Q: The target is bacterial large ribosomal subunit protein uL23: MKLMAYDIIVRPVITEKSSRMMEMNKYTFEVHPQANKSEILHAVETVFKVKVQSVHTAKVHSKPKRMGMAVGKSRAWKKAIVTVADGQKIEFFEGAGA

The starting minibinder is: ESVLNVMLYVAFRLRRIAARRGYSDAEIREIMRELARFYRRLEARPLSDAERRRRAERLEREMERARARSYEEFLRRLRREIERLLRQ

Backbone model:
């Protein structure tokens, strides 16, 4: 199956830790589990028009949760921490006037 | 789950839909701009965070159901639904 850039980047992950990392040009995303570092790098550069210096990936293991009612996805997922070139930033709402 | 995270989930879902429909980068940027405005206006209203999240999720569901035949129709429906959700 051919993965498009928008298939590779599932969503940004915003936590207190990831927000602090953004001050260091590091951005955290949930990514497609089959995407490798090179595919993630290219997808981020394509979608956000930035230059990526490095990509670190990790799997986040699923844990039992109360599942029945939620639209939530309490399942294993792949995390990517992407370091962007100095002087560049990723804006998740592109052109939002903020 | 914070309101911001829900809005980002919603925004990236709609971004993916727009990209799969072949909308241009400029058109997708306008959609994202509308979603950013929605988030800021939603945050400004005297609502609980639970209610803010529910309205964001409702926007996603309504736009996923919409059978827009063009970018212009999609954007028009997006704006309408946003105004409807802010008036509640």
């Amino acid at each position: 199956m051919k993965l498009m850039a928008y298939d590779i980047i599932v969503r940004p992950v915003i936590t207190e830790k990831s927000s602090r990392m953004m001050e260091m040009n590091k951005y955290t995303f949930e990514v497609h589990p089959q995407a490798n570092k090179s595919e993630i790098l290219h997808a981020v550069e394509t979608v956000f028009k930035v230059k990526v210096q490095s990509v670190h990936t990790a799997k986040v293991h699923s844990k039992p949760k109360r599942m029945g009612m939620a639209v939530g996805k309490s399942r294993a997922w792949k995390k990517a921490i992407v370091t962007v070139a100095d002087g560049q930033k990723i804006e998740f709402f592109e052109g939002a006037g903020a | 789950e914070s309101v911001l995270n829900v809005m980002l989930y919603v925004a990236f879902r709609l971004r993916r839909i727009a990209a799969r429909r072949g909308y241009s980068d400029a058109e997708i940027r306008e959609i994202m701009r509308e979603l950013a405005r929605f988030y800021r206006r939603l945050e400004a209203r005297p609502l609980s965070d639970a209610e803010r999240r529910r309205r964001a999720e409702r926007l996603e569901r309504e736009m996923e159901r919409a059978r827009a035949r063009s970018y212009e129709e999609f954007l028009r429906r997006l704006r309408r639904e946003i105004e409807r959700l802010l008036r509640q």

A: All structures and outcomes here are a model's predictions, and none has been measured.

Q: What do the binder mutations L8I, R15V, R20Y and I28M do in round one?

A: They are predicted to destabilize the complex severely and are discarded. Binder L8 lay against target P12, I14, F92 and F93, binder R15 hydrogen-bonded to the target's V47 backbone, and binder R20 paired with target D7, while I28 had no stable partner. The variant cannot be placed reliably, and no single mutation can be blamed.

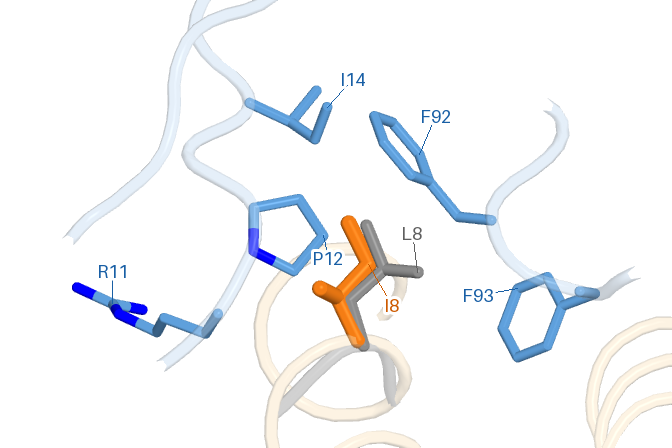
L8I is overlaid on the earlier pose, old side chain gray and new orange, with target R11, P12, I14, F92 and F93 in blue. The close-ups each come from a single predicted structure, whose polar contacts are dashed; the discussion ignores those that don't recur across predictions.

Q: What about F12L, in the binder's first helix?

A: It is expected to hurt, so F12 stays. The ring spans target I9, R11, P12, F48 and F92, whereas leucine reaches only R11 and P12. The smaller side chain probably underfills this largely hydrophobic patch.

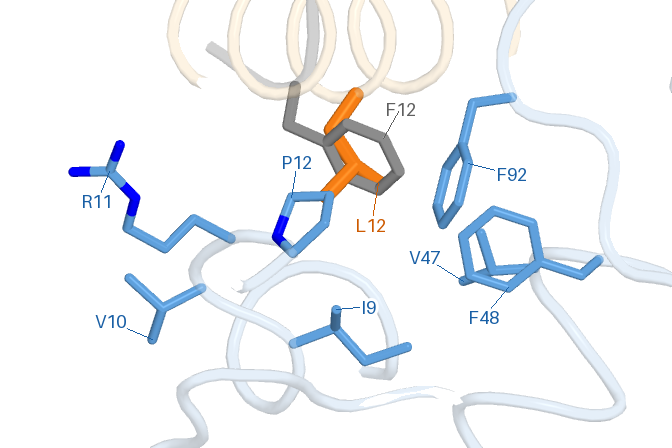
F12L appears with target I9, V10, R11, P12, V47, F48 and F92.

Q: And R15M, R16W, M32D and R33N together?

A: The set scores far below the working design and has no dependable pose. Binder R15 and R16 both leaned on target Y6, with R16 also forming a salt bridge to target D7. Losing these arginines may matter, as may placing an aspartate near target F92 and F93, but the effects cannot be separated.

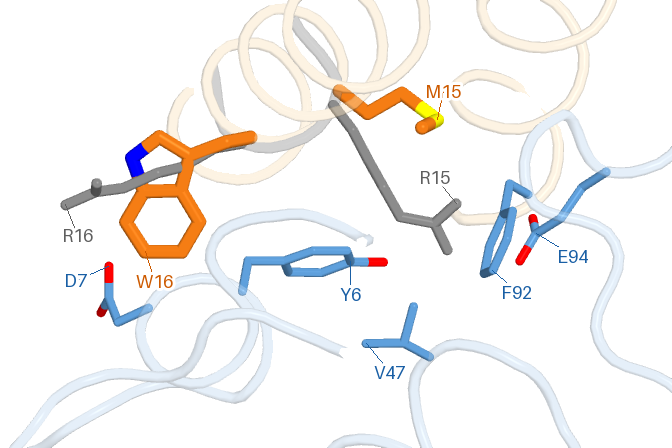
R16W and R15M are laid onto the earlier pose near target Y6, D7 and V47.

Q: How does A11L fare in the first helix?

A: It is predicted to be tolerated, without a gain, and is not kept. Either residue rests against target F93. Binder Y39 gains contact with F93, while binder D25 loses its salt bridge to target K49, changes that may offset each other.

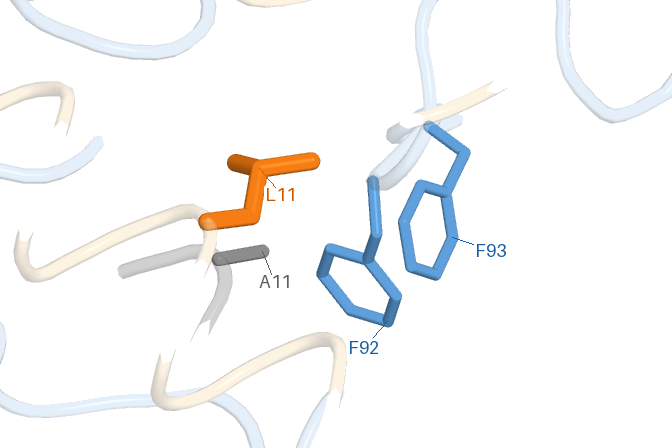
A11L is shown beside target F92 and F93.

Q: What happens with N5Y, near the start of that helix?

A: It scores level with the working design, which stands. Tyrosine still touches target I14 but trades asparagine's hydrogen bond to the I14 backbone for one to target S19. Nearby contacts shift, and binder E1 loses its salt bridge to target R11, with no evident net cost.

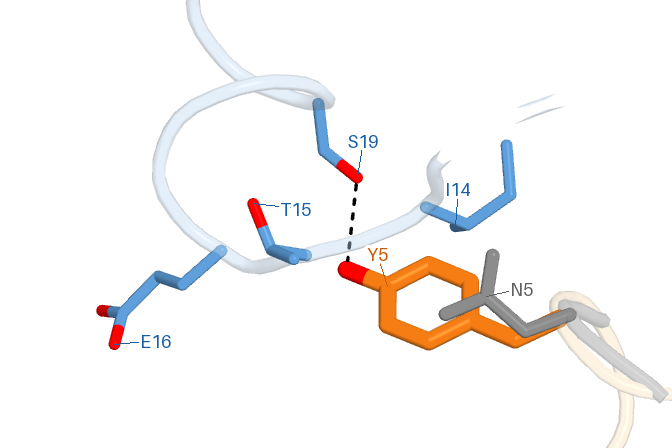
N5Y is shown near target I14, T15, E16 and S19, with the old binder laid onto the new pose.

Q: And R16Q, farther along the helix?

A: This is expected to reduce affinity and is dropped. Glutamine still lies against target Y6 and hydrogen-bonds to its backbone, but the salt bridge to target D7 is gone. A neutral amide seems a poor substitute for positive charge beside that aspartate.

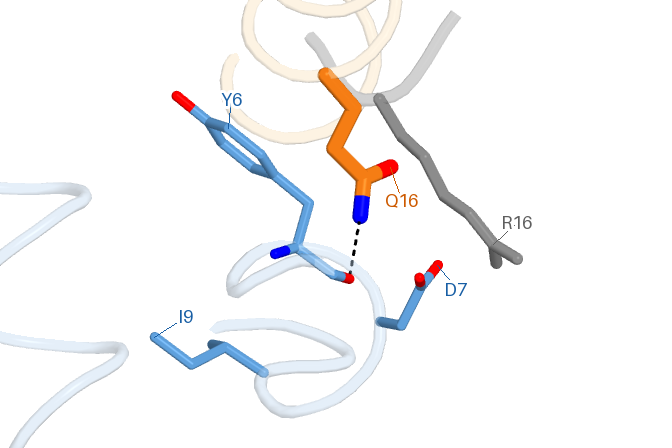
R16Q is drawn with target Y6, D7 and I9.

Q: What does N5G do?

A: It is predicted to be damaging, so N5 remains. Glycine only grazes target I14 and loses the hydrogen bond to its backbone. Since tyrosine gave up that bond harmlessly, the likelier causes are lost side-chain packing and glycine's tendency to loosen a helix.

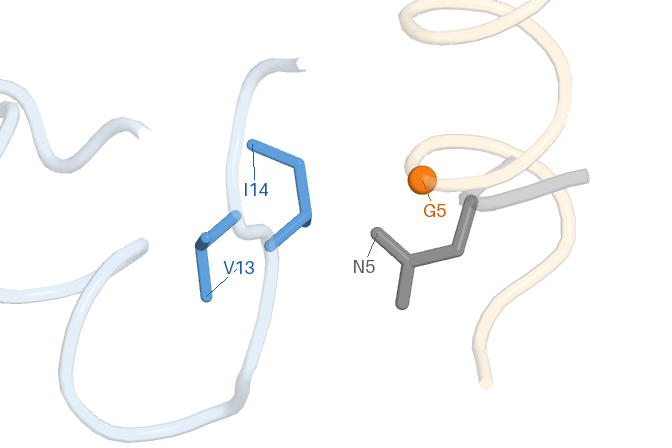
N5G appears beside target V13 and I14.

Q: How about R33N alone, in the binder's second helix?

A: Predicted affinity is essentially unchanged, and the mutation is left out. Arginine only brushed target E94 and A96, and asparagine makes no lasting contact. By itself, then, it does not explain round three.

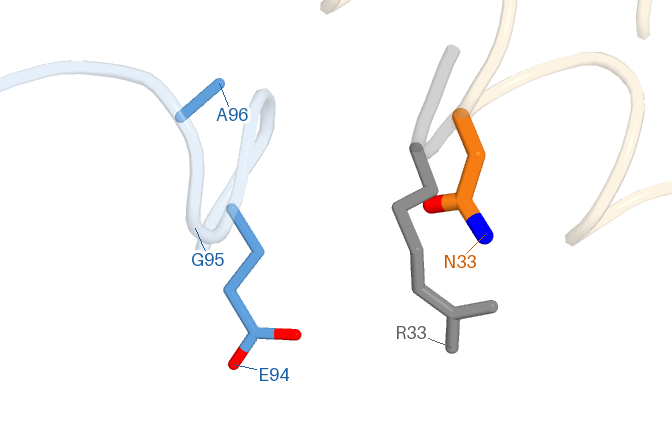
R33N is shown with target E94, G95 and A96.

Q: What comes of F12R?

A: It is predicted to destabilize the complex greatly and is rejected. No reliable pose emerges. Arginine would bring a charge to where the ring met target I9, P12, F48 and F92, which, together with F12L, suggests a need for both bulk and nonpolar character.

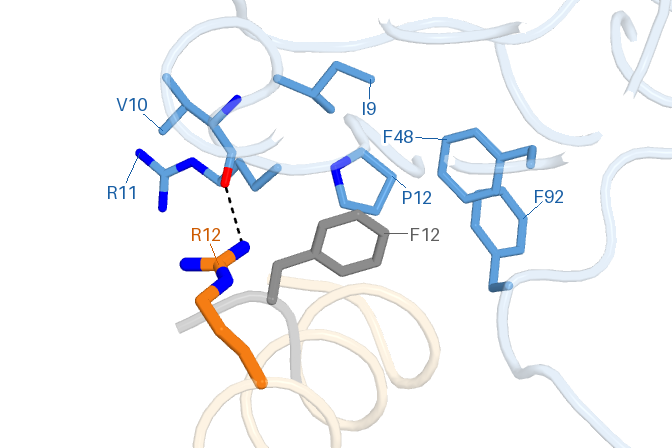
F12R is drawn among target I9, V10, R11, P12, F48 and F92.

Q: And the combination of R16Y, R20Y, D25E and A36F?

A: It is expected to hurt badly, with no trustworthy pose, and is set aside. The tyrosines remove the positive charges paired with target D7. Glutamate lengthens the partner of target K49, and phenylalanine may crowd target F93 where alanine fitted. Any of these could contribute.

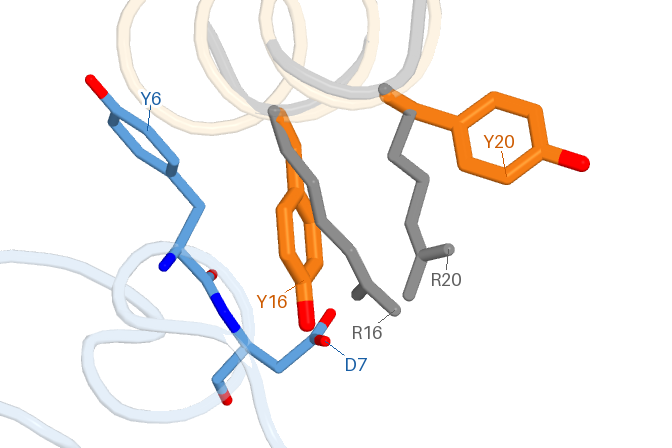
R16Y and R20Y are overlaid on the earlier pose beside target Y6 and D7.

Q: Where does N5V land?

A: It scores about even with the working design and is not adopted. Valine keeps contact with target I14 without the backbone hydrogen bond. Across tyrosine, glycine and valine, having a side chain against I14 appears to matter more than that bond.

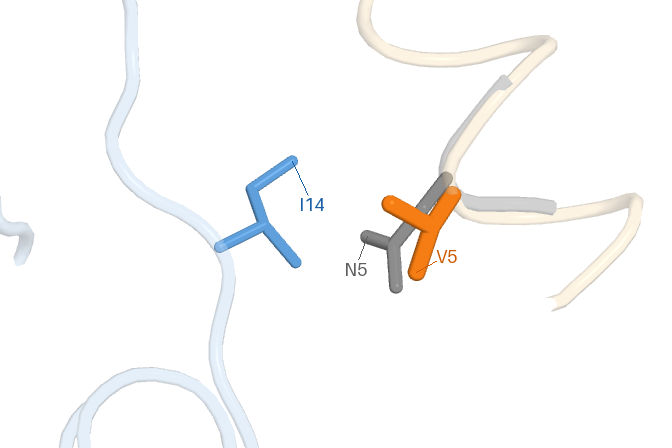
N5V is shown beside target I14, with the old binder laid onto the new pose.

Q: What about E1L, A11S, R15Y and R20D?

A: The group is predicted to be highly damaging and goes no further. Binder E1 had paired with target R11, binder A11 touched target F93, and binder R15 met target Y6 and V47. R20D also puts a negative charge near target D7. Repulsion is plausible, but with no credible pose and several mutations, the cause stays open.

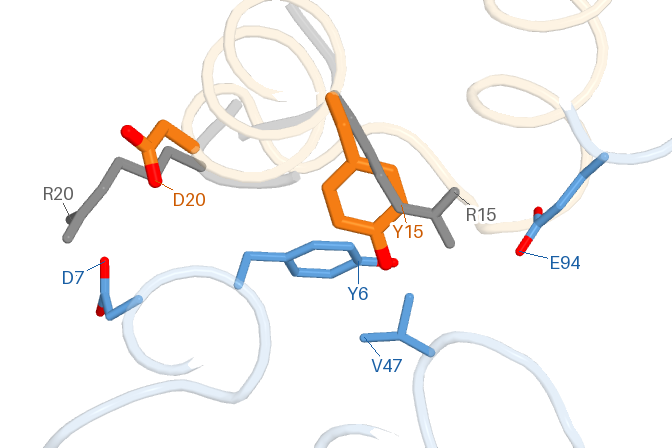
R15Y and R20D are laid onto the earlier pose with target Y6, D7, V47 and E94.

Q: How does L8I do by itself?

A: It is predicted to stabilize the complex and enters the working design. Isoleucine keeps target P12, I14 and F92 while letting go of F93. Binder Y9 and R16 gain hydrogen bonds to the target backbone at I14 and V10, respectively, as binder E1, L4 and N5 lose interactions. The branch nearer the backbone may reseat the helix. Round one's loss therefore probably involved its other mutations.

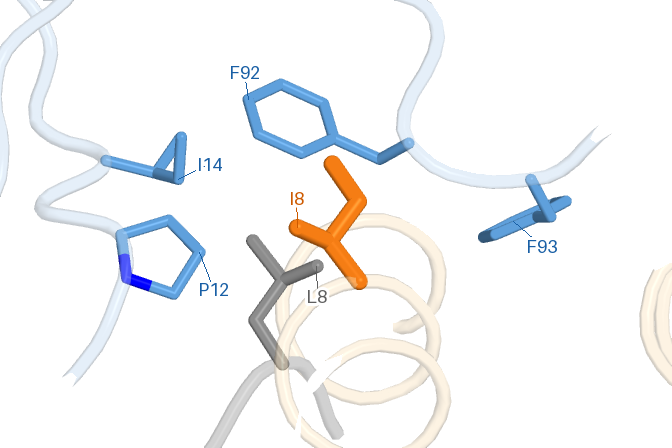
L8I appears with target P12, I14, F92 and F93.

Q: And A36G, in the second helix?

A: It is expected to enhance affinity and is carried forward. Alanine pressed against target F93, which glycine hardly reaches. Elsewhere, binder Y23 gains a backbone hydrogen bond and binder D25 a salt bridge, both with target K2, while binder R20 leaves target D7 for L3. Removing the methyl group may let the binder settle differently.

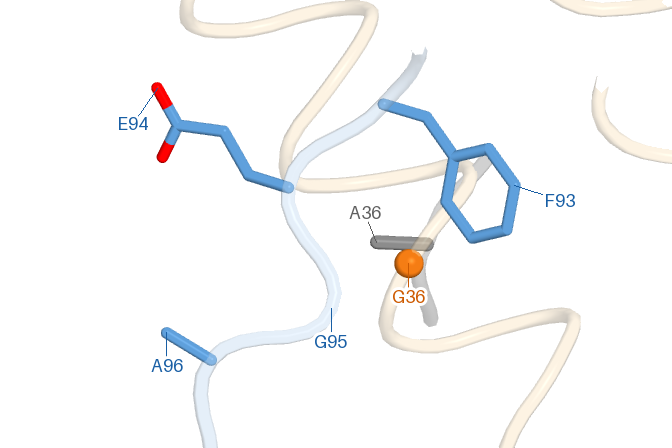
A36G is shown near target F93, E94, G95 and A96.

Q: What does Y9A do in the first helix?

A: It scores below the working design and is discarded. Tyrosine covered target P12 and I14 and hydrogen-bonded to the I14 backbone, while alanine seems too short to hold any contact. The binder's links to target K2 also disappear.

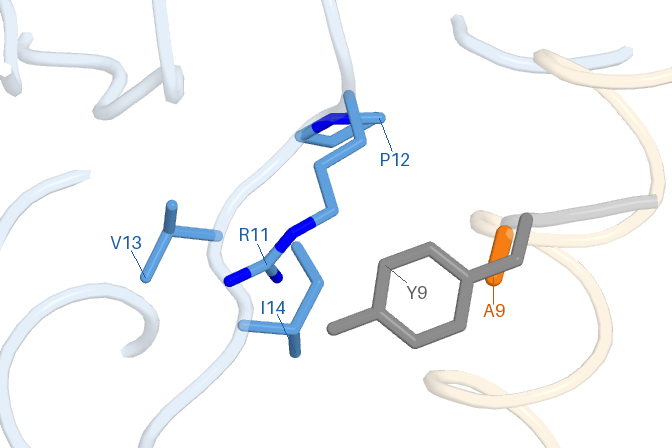
Y9A is drawn with target R11, P12, V13 and I14.

Q: How about I17S, in the same helix?

A: It is predicted to be tolerated but brings no advantage, so I17 stays. Neither residue steadily touches the target, which may explain the indifference, although binder R16, R20 and Y23 each lose some contact.

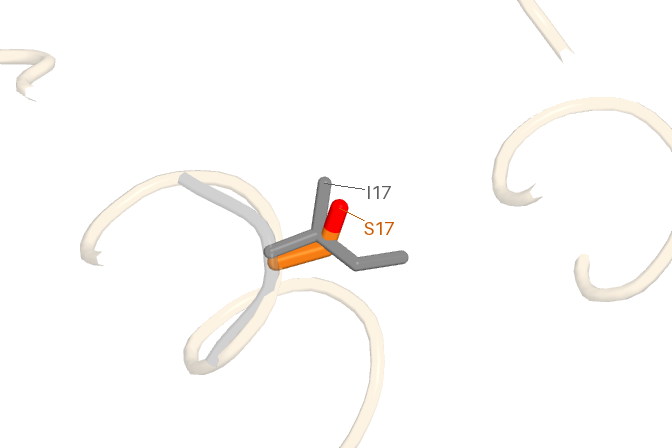
I17S is shown with no target residue close enough to draw.

Q: And Y9Q, A56I, R65G and R77A together?

A: They are predicted to be advantageous, and all are kept. Glutamine replaces tyrosine's contacts with a hydrogen bond to the target's P12 backbone, and binder R20 regains its salt bridge to target D7. The other mutations, in the third and fourth helices, make no sustained target contact. Glutamine may supply polar reach that alanine lacked, but no mutation can be credited individually.

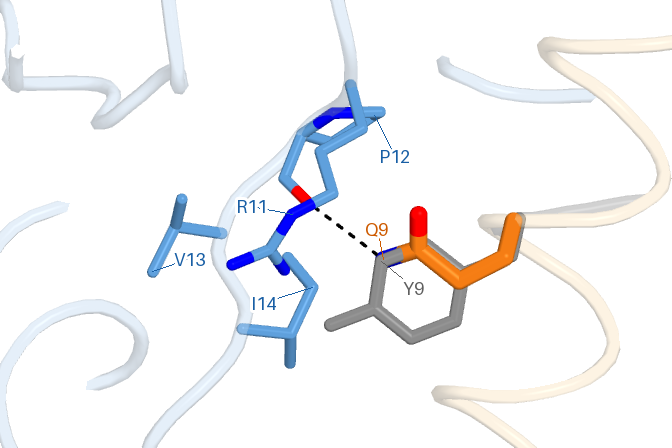
Y9Q appears beside target R11, P12, V13 and I14.

Q: Which design is best overall?

A: The one carrying L8I, Y9Q, A36G, A56I, R65G and R77A, which scores far above the start and has a confidently predicted interface: ESVLNVMIQVAFRLRRIAARRGYSDAEIREIMRELGRFYRRLEARPLSDAERRRRIERLEREMEGARARSYEEFLRALRREIERLLRQ

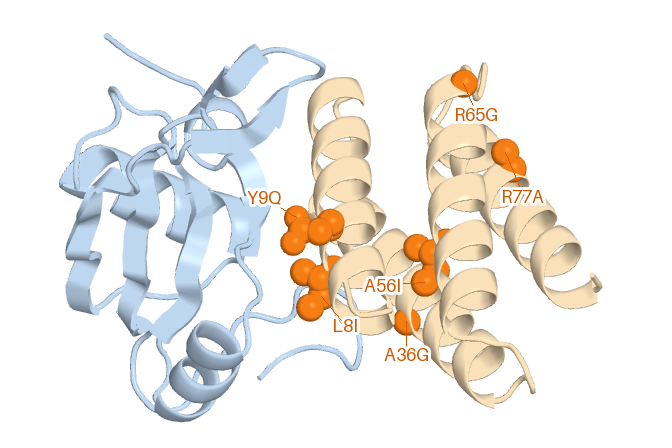
The final complex shows the target in pale blue, the binder in pale orange and the side chains that differ from the start as orange spheres.

Q: What does this target want from a binder?

A: The predictions favor a helix with a hydrophobic center and polar edges. At the center, they prefer a large nonpolar ring at binder position 12, against target I9, P12 and F48, and isoleucine over leucine at position 8, against target P12, I14 and F92. Binder position 5 seems to need a side chain touching target I14, and position 9 one that can hydrogen-bond to the target backbone.

Around target Y6 and D7, they favor arginine at binder position 16, and probably at 15 and 20, though those changed only in groups. Binder D25 complements target K49. Target F93 is surrounded by binder L4, M7, I8, A11, M32 and Y39, with glycine preferred to alanine at nearby position 36.

The predictions argue against shrinking or charging binder F12, neutralizing R16, or cutting position 5 to glycine or position 9 to alanine.